The target is endonuclease YncB from Acinetobacter.

Target sequence: MVIHHYQVLDGDTIASTDLAGKMIRIRLTGIDAPENDQPMGTKSHKRLEQCLAGKPLLINWSITDKYDRLLAKVISGKQDCNLAQVQNGYAWHYKYFENDQPLIDRKNYSQAESSARTKKLGLWKSECPTPPWDWRHKRIITCSK

Starting minibinder: MEKFDYEEFKDVAENFRFSKWMAKLLKKLMENGEDSKAVRKLYKYFYKQYKKYKKLYKKEKKLYKKDLKER

Predicted structure:
Amino acid sequence: MVIHHYQVLDGDTIASTDLAGKMIRIRLTGIDAPENDQPMGTKSHKRLEQCLAGKPLLINWSITDKYDRLLAKVISGKQDCNLAQVQNGYAWHYKYFENDQPLIDRKNYSQAESSARTKKLGLWKSECPTPPWDWRHKRIITCSK
Amino acid sequence: MEKFDYEEFKDVAENFRFSKWMAKLLKKLMENGEDSKAVRKLYKYFYKQYKKYKKLYKKEKKLYKKDLKER
Repeated sequence: MVIHHYQVLDGDTIASTDLAGKMIRIRLTGIDAPENDQPMGTKSHKRLEQCLAGKPLLINWSITDKYDRLLAKVISGKQDCNLAQVQNGYAWHYKYFENDQPLIDRKNYSQAESSARTKKLGLWKSECPTPPWDWRHKRIITCSK
Repeated sequence: MEKFDYEEFKDVAENFRFSKWMAKLLKKLMENGEDSKAVRKLYKYFYKQYKKYKKLYKKEKKLYKKDLKER
């Protein structure tokens, strides 16, 4: 599916319309970005906007979640923007979703997160950044030295 | 019992933001002469969605503010 007009909602979610003009939401599969009210949330949001660059998007999806979001890989030009979010330290690789993501993508996303952690990019400049799944459930991660 | 659920708050907030954005865009199109039957139909749909989610968002935002005091 190709979309031309869309709004970035946060670092892992996009909204657009289907062919009938009805609302759809697209969740970037395999990643979890900080929430808009979470530290780094605004930066993760802006980074996704930059990756998409206002270009037409190729949406590769096969399943939806319980909120009827399309679980998708989002490609702008030739760039996998799901991978880019992890690679630059603006999202976690998230393996929890029951998706049909190819095994090679799962390996690449895992390697991208490890690399971002080692290079201390974005999120990884913090010693113990709270993951979004902990943030959503009020589980604040604290680090003592 | 109206307990705060972050995922429900996020779902409502996302639908509110997008429906508002679309209603605004379509209204501007009509004001600029793009006043077709198809555009009016889409405007009615998104304006209805916007009104629905505006009410839900106000409720969720109240619950969110209460939860924030507990963080």

Every structure and binding effect here is a computed prediction, not a measurement.

## Trial 1

With methionine in place of the binder's Glu14, does binding go down?

Prediction: Yes, it goes down sharply. Glu14, on the first helix, rests against target Leu9 and forms a salt bridge with target Arg25. Methionine cannot form that bridge, which may be why the variant has no reliable binding position.

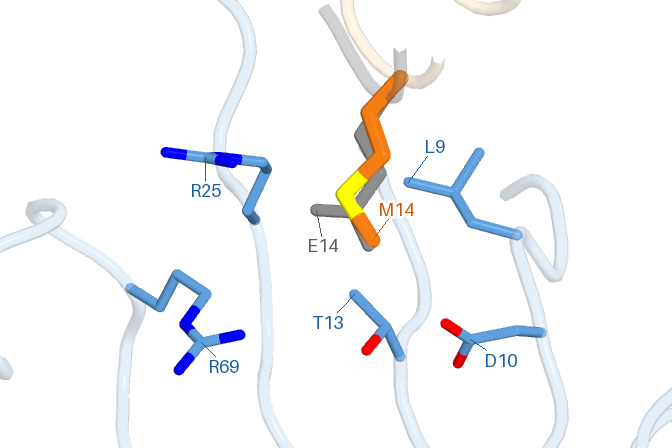
Methionine in place of Glu14 near target Leu9, Asp10 and Arg25, with the old side chain gray, the new one orange and target residues blue. In every panel, a dashed line is a polar contact in that particular model; a bond that most other predictions lack is treated as absent in the text.

## Trial 2

Does binding rise with aspartate in place of the binder's Tyr6, phenylalanine in place of Asp11 and tryptophan in place of Arg71?

Prediction: No, it falls steeply. Binder Tyr6 lies against target Glu35, Trp135 and Arg136 and hydrogen-bonds to Asp37. Binder Asp11 pairs with target Arg25, and Arg71 bonds to target Trp135's backbone. Any of these losses could explain why no convincing complex forms.

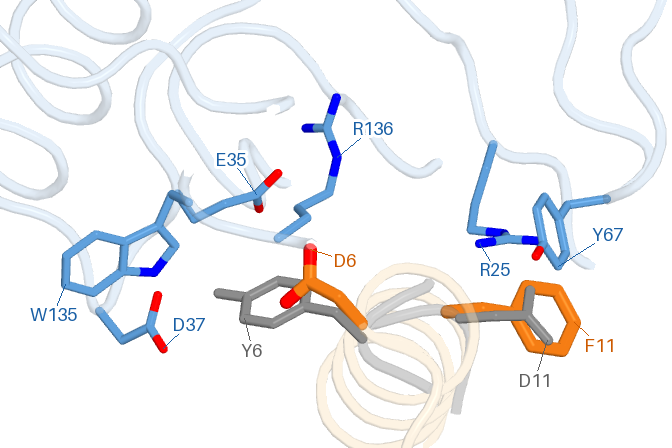
Aspartate in place of Tyr6 and phenylalanine in place of Asp11, overlaid on the earlier pose near target Arg25, Asp37 and Trp135.

## Trial 3

Do lysine in place of the binder's Glu7, tryptophan in place of Asp11 and isoleucine in place of Phe46 weaken or strengthen binding?

Prediction: They weaken it greatly. Binder Glu7 and Asp11 touch target Tyr67, while Phe46 meets target Thr17 and Met23. The variant's placement is uncertain. Losing the bridge from Asp11 to target Arg25 is again a suspect, though not isolated.

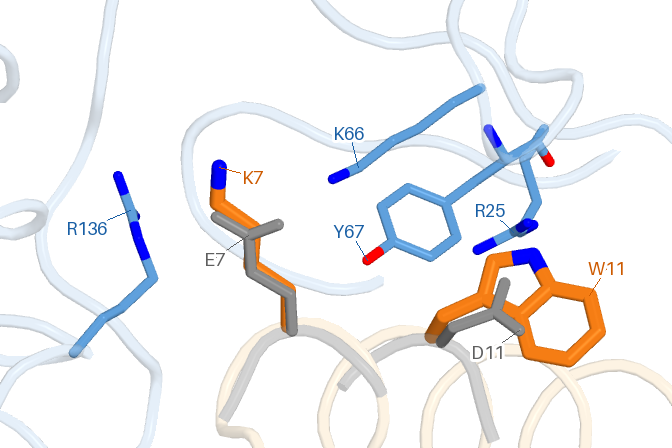
Lysine in place of Glu7 and tryptophan in place of Asp11, overlaid on the earlier pose near target Arg25 and Tyr67.

## Trial 4

Would you say phenylalanine in place of the binder's Tyr45 loosens or tightens its grip?

Prediction: It loosens it severely. Tyr45, on the second helix, leans on target Lys22 and Met23 and hydrogen-bonds to the latter's backbone. Removing just the hydroxyl leaves no dependable complex, suggesting that this bond helps seat the starting design.

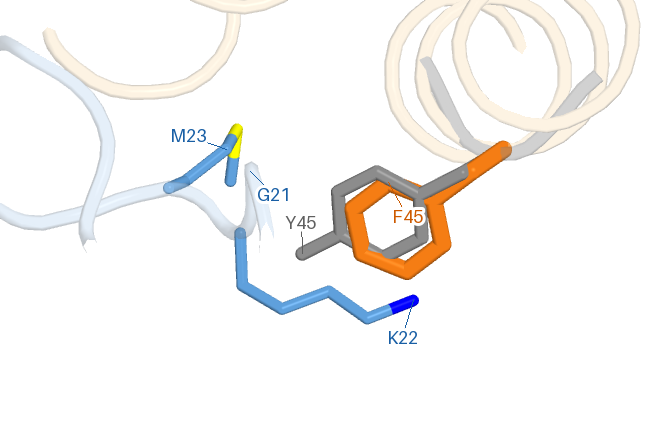
Phenylalanine in place of Tyr45, overlaid on the earlier pose near target Lys22 and Met23.

## Trial 5

Where does leucine in place of the binder's Glu14 land relative to the current lead?

Prediction: Far below it. Like methionine, leucine gives no clear binding position. Either could suit target Leu9 and would remove a negative charge near target Asp10, so the bridge to target Arg25 seems to matter more.

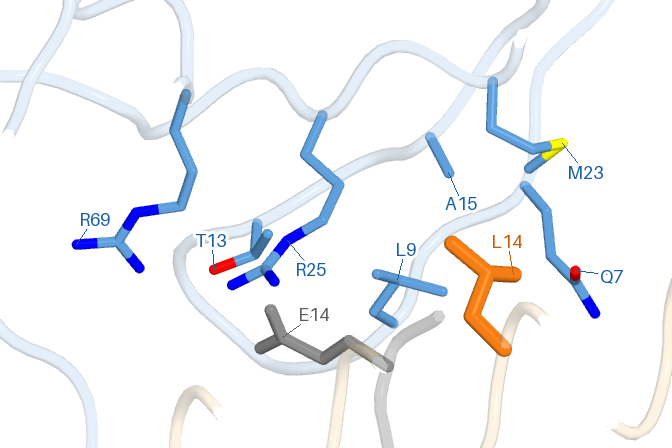
Leucine in place of Glu14 near target Leu9 and Arg25.

## Trial 6

With leucine in place of the binder's Asn15, glutamine in place of Tyr45 and isoleucine in place of Arg71, does binding drop?

Prediction: Yes, it drops a long way. Binder Asn15 and Tyr45 both touch target Met23, and the terminal Arg71 meets target Trp135 and Lys138. No trustworthy arrangement emerges. Losing Tyr45 could be enough, but the other mutations may contribute.

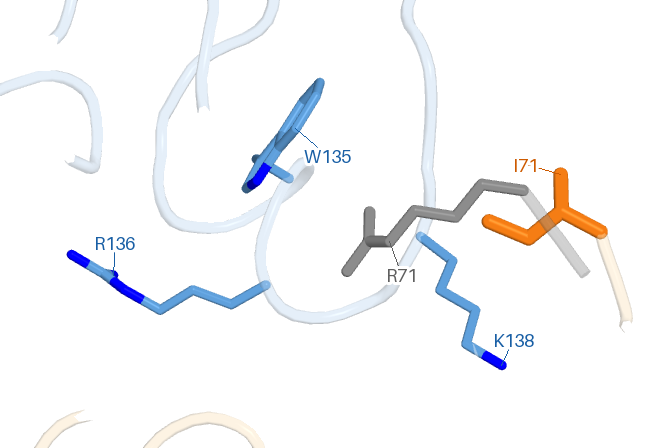
Isoleucine in place of Arg71 near target Trp135, Arg136 and Lys138.

## Trial 7

Does binding rise with asparagine in place of the binder's Arg17, aspartate in place of Phe18 and histidine in place of Phe46?

Prediction: No, it falls heavily. Binder Arg17 bonds to target Leu9's backbone. Phe18 covers the target strand residues Gln7, Ala15, Ser16, Thr17 and Met23, sharing the last two with binder Phe46. Burying a charged aspartate there is probably costly, although all three mutations may underlie the uncertain docking.

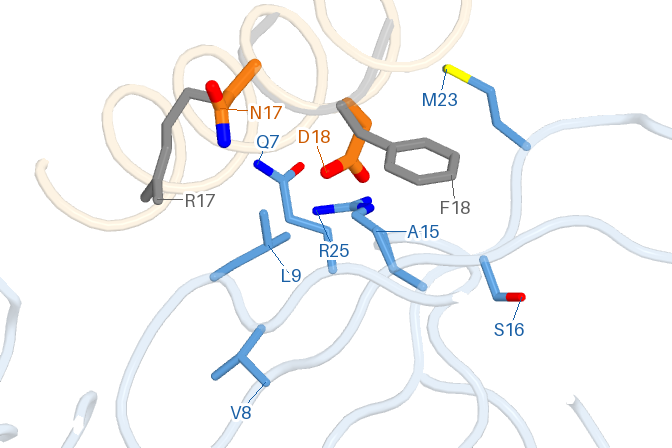
Asparagine in place of Arg17 and aspartate in place of Phe18, overlaid on the earlier pose near target Leu9, Ala15 and Met23.

## Trial 8

Does lysine in place of the binder's Asn15 weaken or strengthen binding?

Prediction: It strengthens it, and this variant becomes the current lead. Lys15 keeps the contact with target Met23 and also reaches target Arg25. Its longer carbon chain may add enough packing to offset bringing two positive charges together.

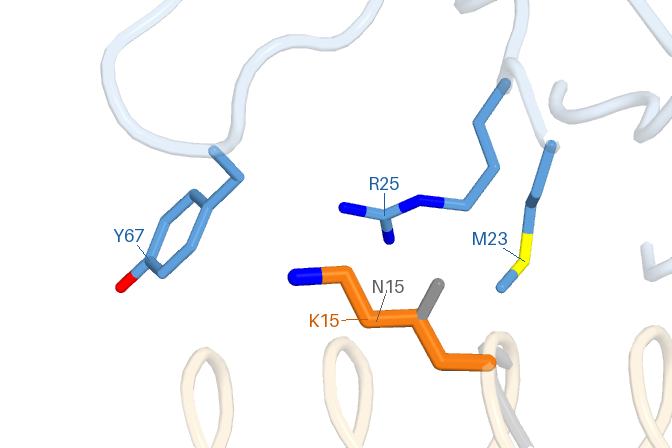
Lysine in place of Asn15 near target Met23 and Arg25.

## Trial 9

Would you expect a looser or tighter grip with valine in place of the binder's Lys10, arginine in place of Lys15 and tyrosine in place of Arg71?

Prediction: A far looser one. Binder Lys10 forms salt bridges within the target's acidic patch of Asp10, Asp12 and Glu35 in the starting design. Valine cannot, a plausible reason for the unsettled docking. The mutations at Lys15, beside target Arg25, and Arg71, beside target Lys138, may also matter.

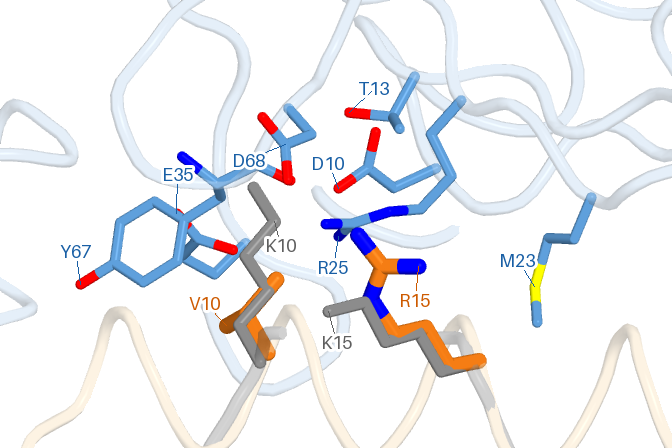
Valine in place of Lys10 and arginine in place of Lys15, overlaid on the earlier pose near target Asp10, Arg25 and Glu35.

## Trial 10

Where does histidine in place of the binder's Arg71 stand against the current lead?

Prediction: On par, so it is not kept. Arginine rests on target Lys138, whereas histidine only grazes Lys138 and Arg139. Elsewhere, binder Met22 meets target Thr17 and binder Asp67 bridges to target Arg139, while Lys15 loses its packing against target Arg25. These shifts may cancel out.

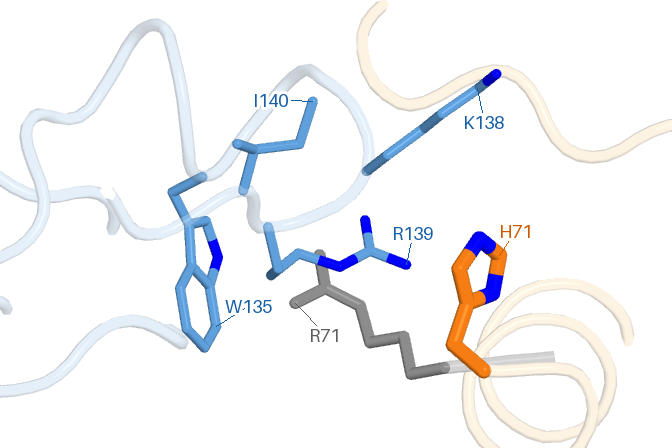
Histidine in place of Arg71 near target Lys138 and Arg139.

## Trial 11

With leucine in place of the binder's Trp21, does binding decline?

Prediction: Yes, drastically. The broad tryptophan ring, on the first helix, spans target His5, Tyr6 and Gln7. Leucine probably covers too little of this surface, and the variant cannot be placed reliably.

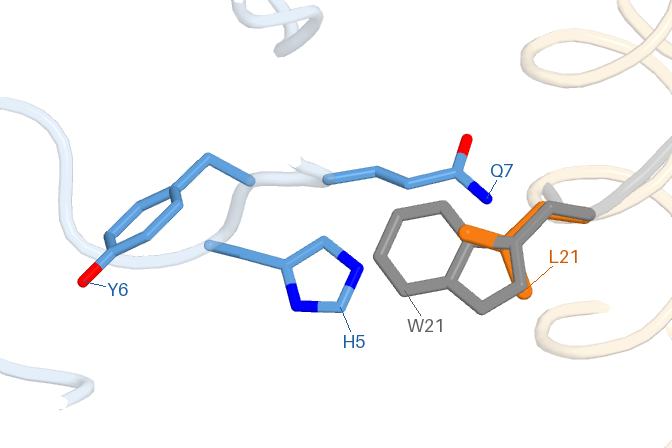
Leucine in place of Trp21, overlaid on the earlier pose near target His5, Tyr6 and Gln7.

## Trial 12

Does binding rise with histidine in place of the binder's Leu25 and tyrosine in place of Phe46?

Prediction: Yes, it rises, and both mutations join Lys15 in the current lead. His25 touches target His5, as leucine did. Tyr46 trades packing against target Thr17 for packing against Gly21 and hydrogen bonds to the Gly21 and Met23 backbone. The new hydroxyl is a likely contributor, though neither mutation is tested alone. Elsewhere, binder Met22 and Tyr64 gain packing, while Asp11, Lys15 and Phe18 lose some.

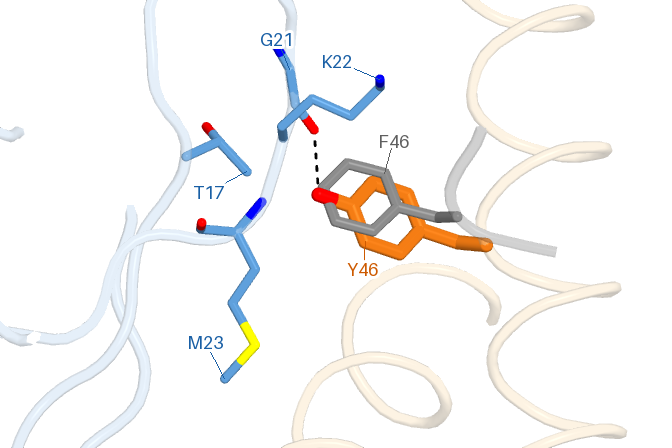
Tyrosine in place of Phe46 near target Thr17, Gly21 and Met23.

## Trial 13

Does serine in place of the binder's Glu70 weaken or strengthen binding?

Prediction: Neither; it holds about steady, and Glu70 stays. At this end of the second helix, neither residue makes a lasting contact with the target, so there seems little to gain or lose.

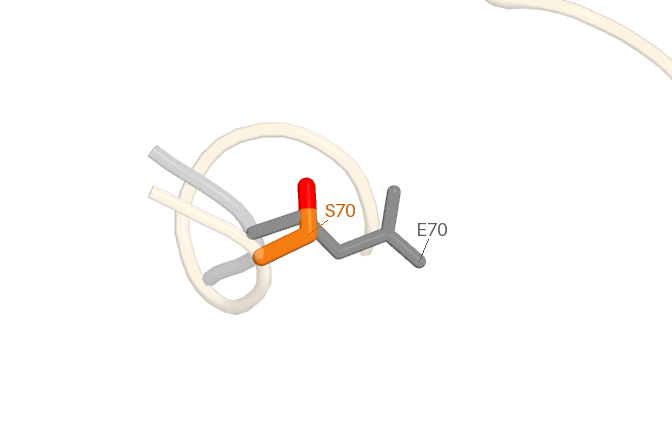
Serine in place of Glu70, with no target residue close enough to show.

## Trial 14

Would you say the grip loosens or tightens with serine in place of the binder's Asp5, glutamate in place of Met22 and tyrosine in place of Asp67?

Prediction: It tightens, and all three enter the current lead. Where binder Met22 touches target Thr17, Glu22 rests against target His5 and hydrogen-bonds to it, a natural pairing for a carboxylate. Binder Tyr67 exchanges a salt bridge with target Lys138 for packing and a backbone hydrogen bond, and binder Leu68 now meets that lysine too. Either site could explain the gain. Binder position 5, in a loop, has no persistent target contact before or after.

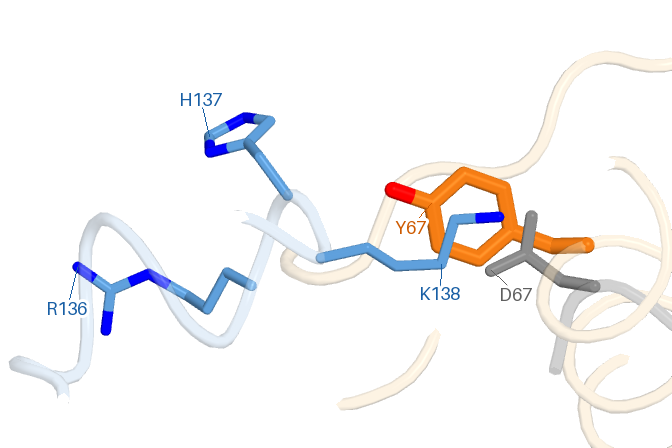
Tyrosine in place of binder Asp67 near target Arg136, His137 and Lys138.

## Trial 15

Where does serine in place of the binder's Glu70 land now, relative to the current lead?

Prediction: On par, and it is not adopted. Glu70 only brushes target Lys138, while Ser70 makes a backbone hydrogen bond with it. That bond apparently adds little so near the chain's end.

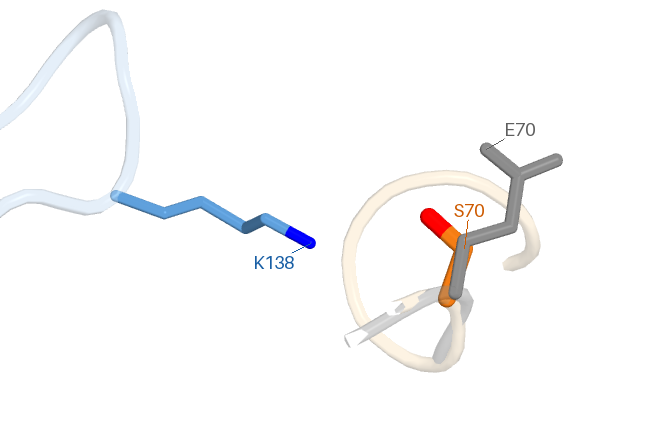
Serine in place of Glu70 near target Lys138.

## Trial 16

With leucine in place of the binder's Trp21, isoleucine in place of Met30 and arginine in place of Leu42, does binding go down?

Prediction: Yes, it goes down, so the current lead stands. Leu21 keeps target Gln7 but loses His5 and Tyr6. Arg42 still touches target Gly21 and adds a bond to target Leu19's backbone, while binder position 30 makes no lasting contact either way. Binder Tyr67 loses its bond to target Lys138, though Tyr46, Tyr64 and Leu68 gain contacts. Given trial 11, losing tryptophan is the likeliest cause.

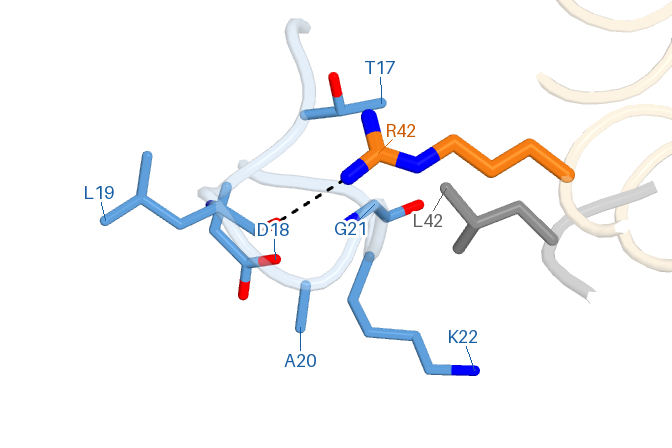
Arginine in place of Leu42 near target Leu19 and Gly21.

## What this target wants

The best design comes from trial 14 and is predicted to bind far better than the start, with a confidently modelled interface. It carries Ser5, Lys15, Glu22, His25, Tyr46 and Tyr67.

Final sequence: MEKFSYEEFKDVAEKFRFSKWEAKHLKKLMENGEDSKAVRKLYKYYYKQYKKYKKLYKKEKKLYKKYLKER

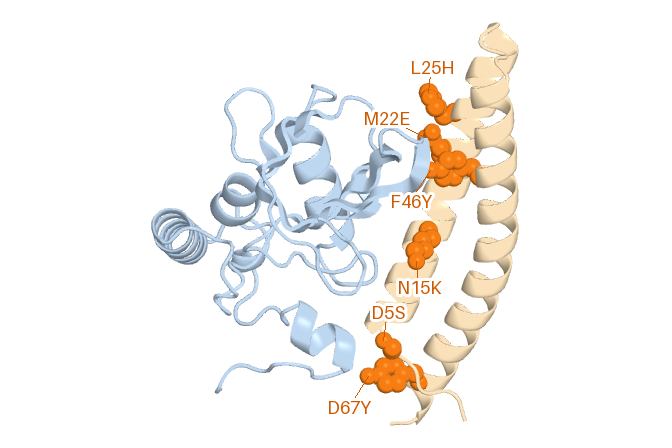
The final complex, with the target pale blue, the binder pale orange and side chains that differ from the start as orange spheres.

On the binder's first helix, the predictions favor matched charges: Lys10 facing target Asp10 and Glu35, and Asp11 and Glu14 facing target Arg25. They also favor lysine at 15 against target Met23, and aromatic rings at 6 against target Trp135, at 18 over the strands, and at 21 across target His5 to Gln7. Of these, only positions 14, 15 and 21 are tested alone.

On the second helix, they favor tyrosines at 45 and 46 beside target Gly21 to Met23, although only Tyr46 bonds to that backbone in the final model. Binder Glu22 and His25 at target His5, and binder Tyr67 at target Lys138, are supported only in combinations, as is Tyr46. Binder positions 70 and 71 tolerate serine and histidine, respectively.

The predictions argue against a hydrophobic residue at binder position 14, removing the Tyr45 hydroxyl or shrinking Trp21, and, less directly, against giving up Tyr6, Lys10, Asp11 or Phe18.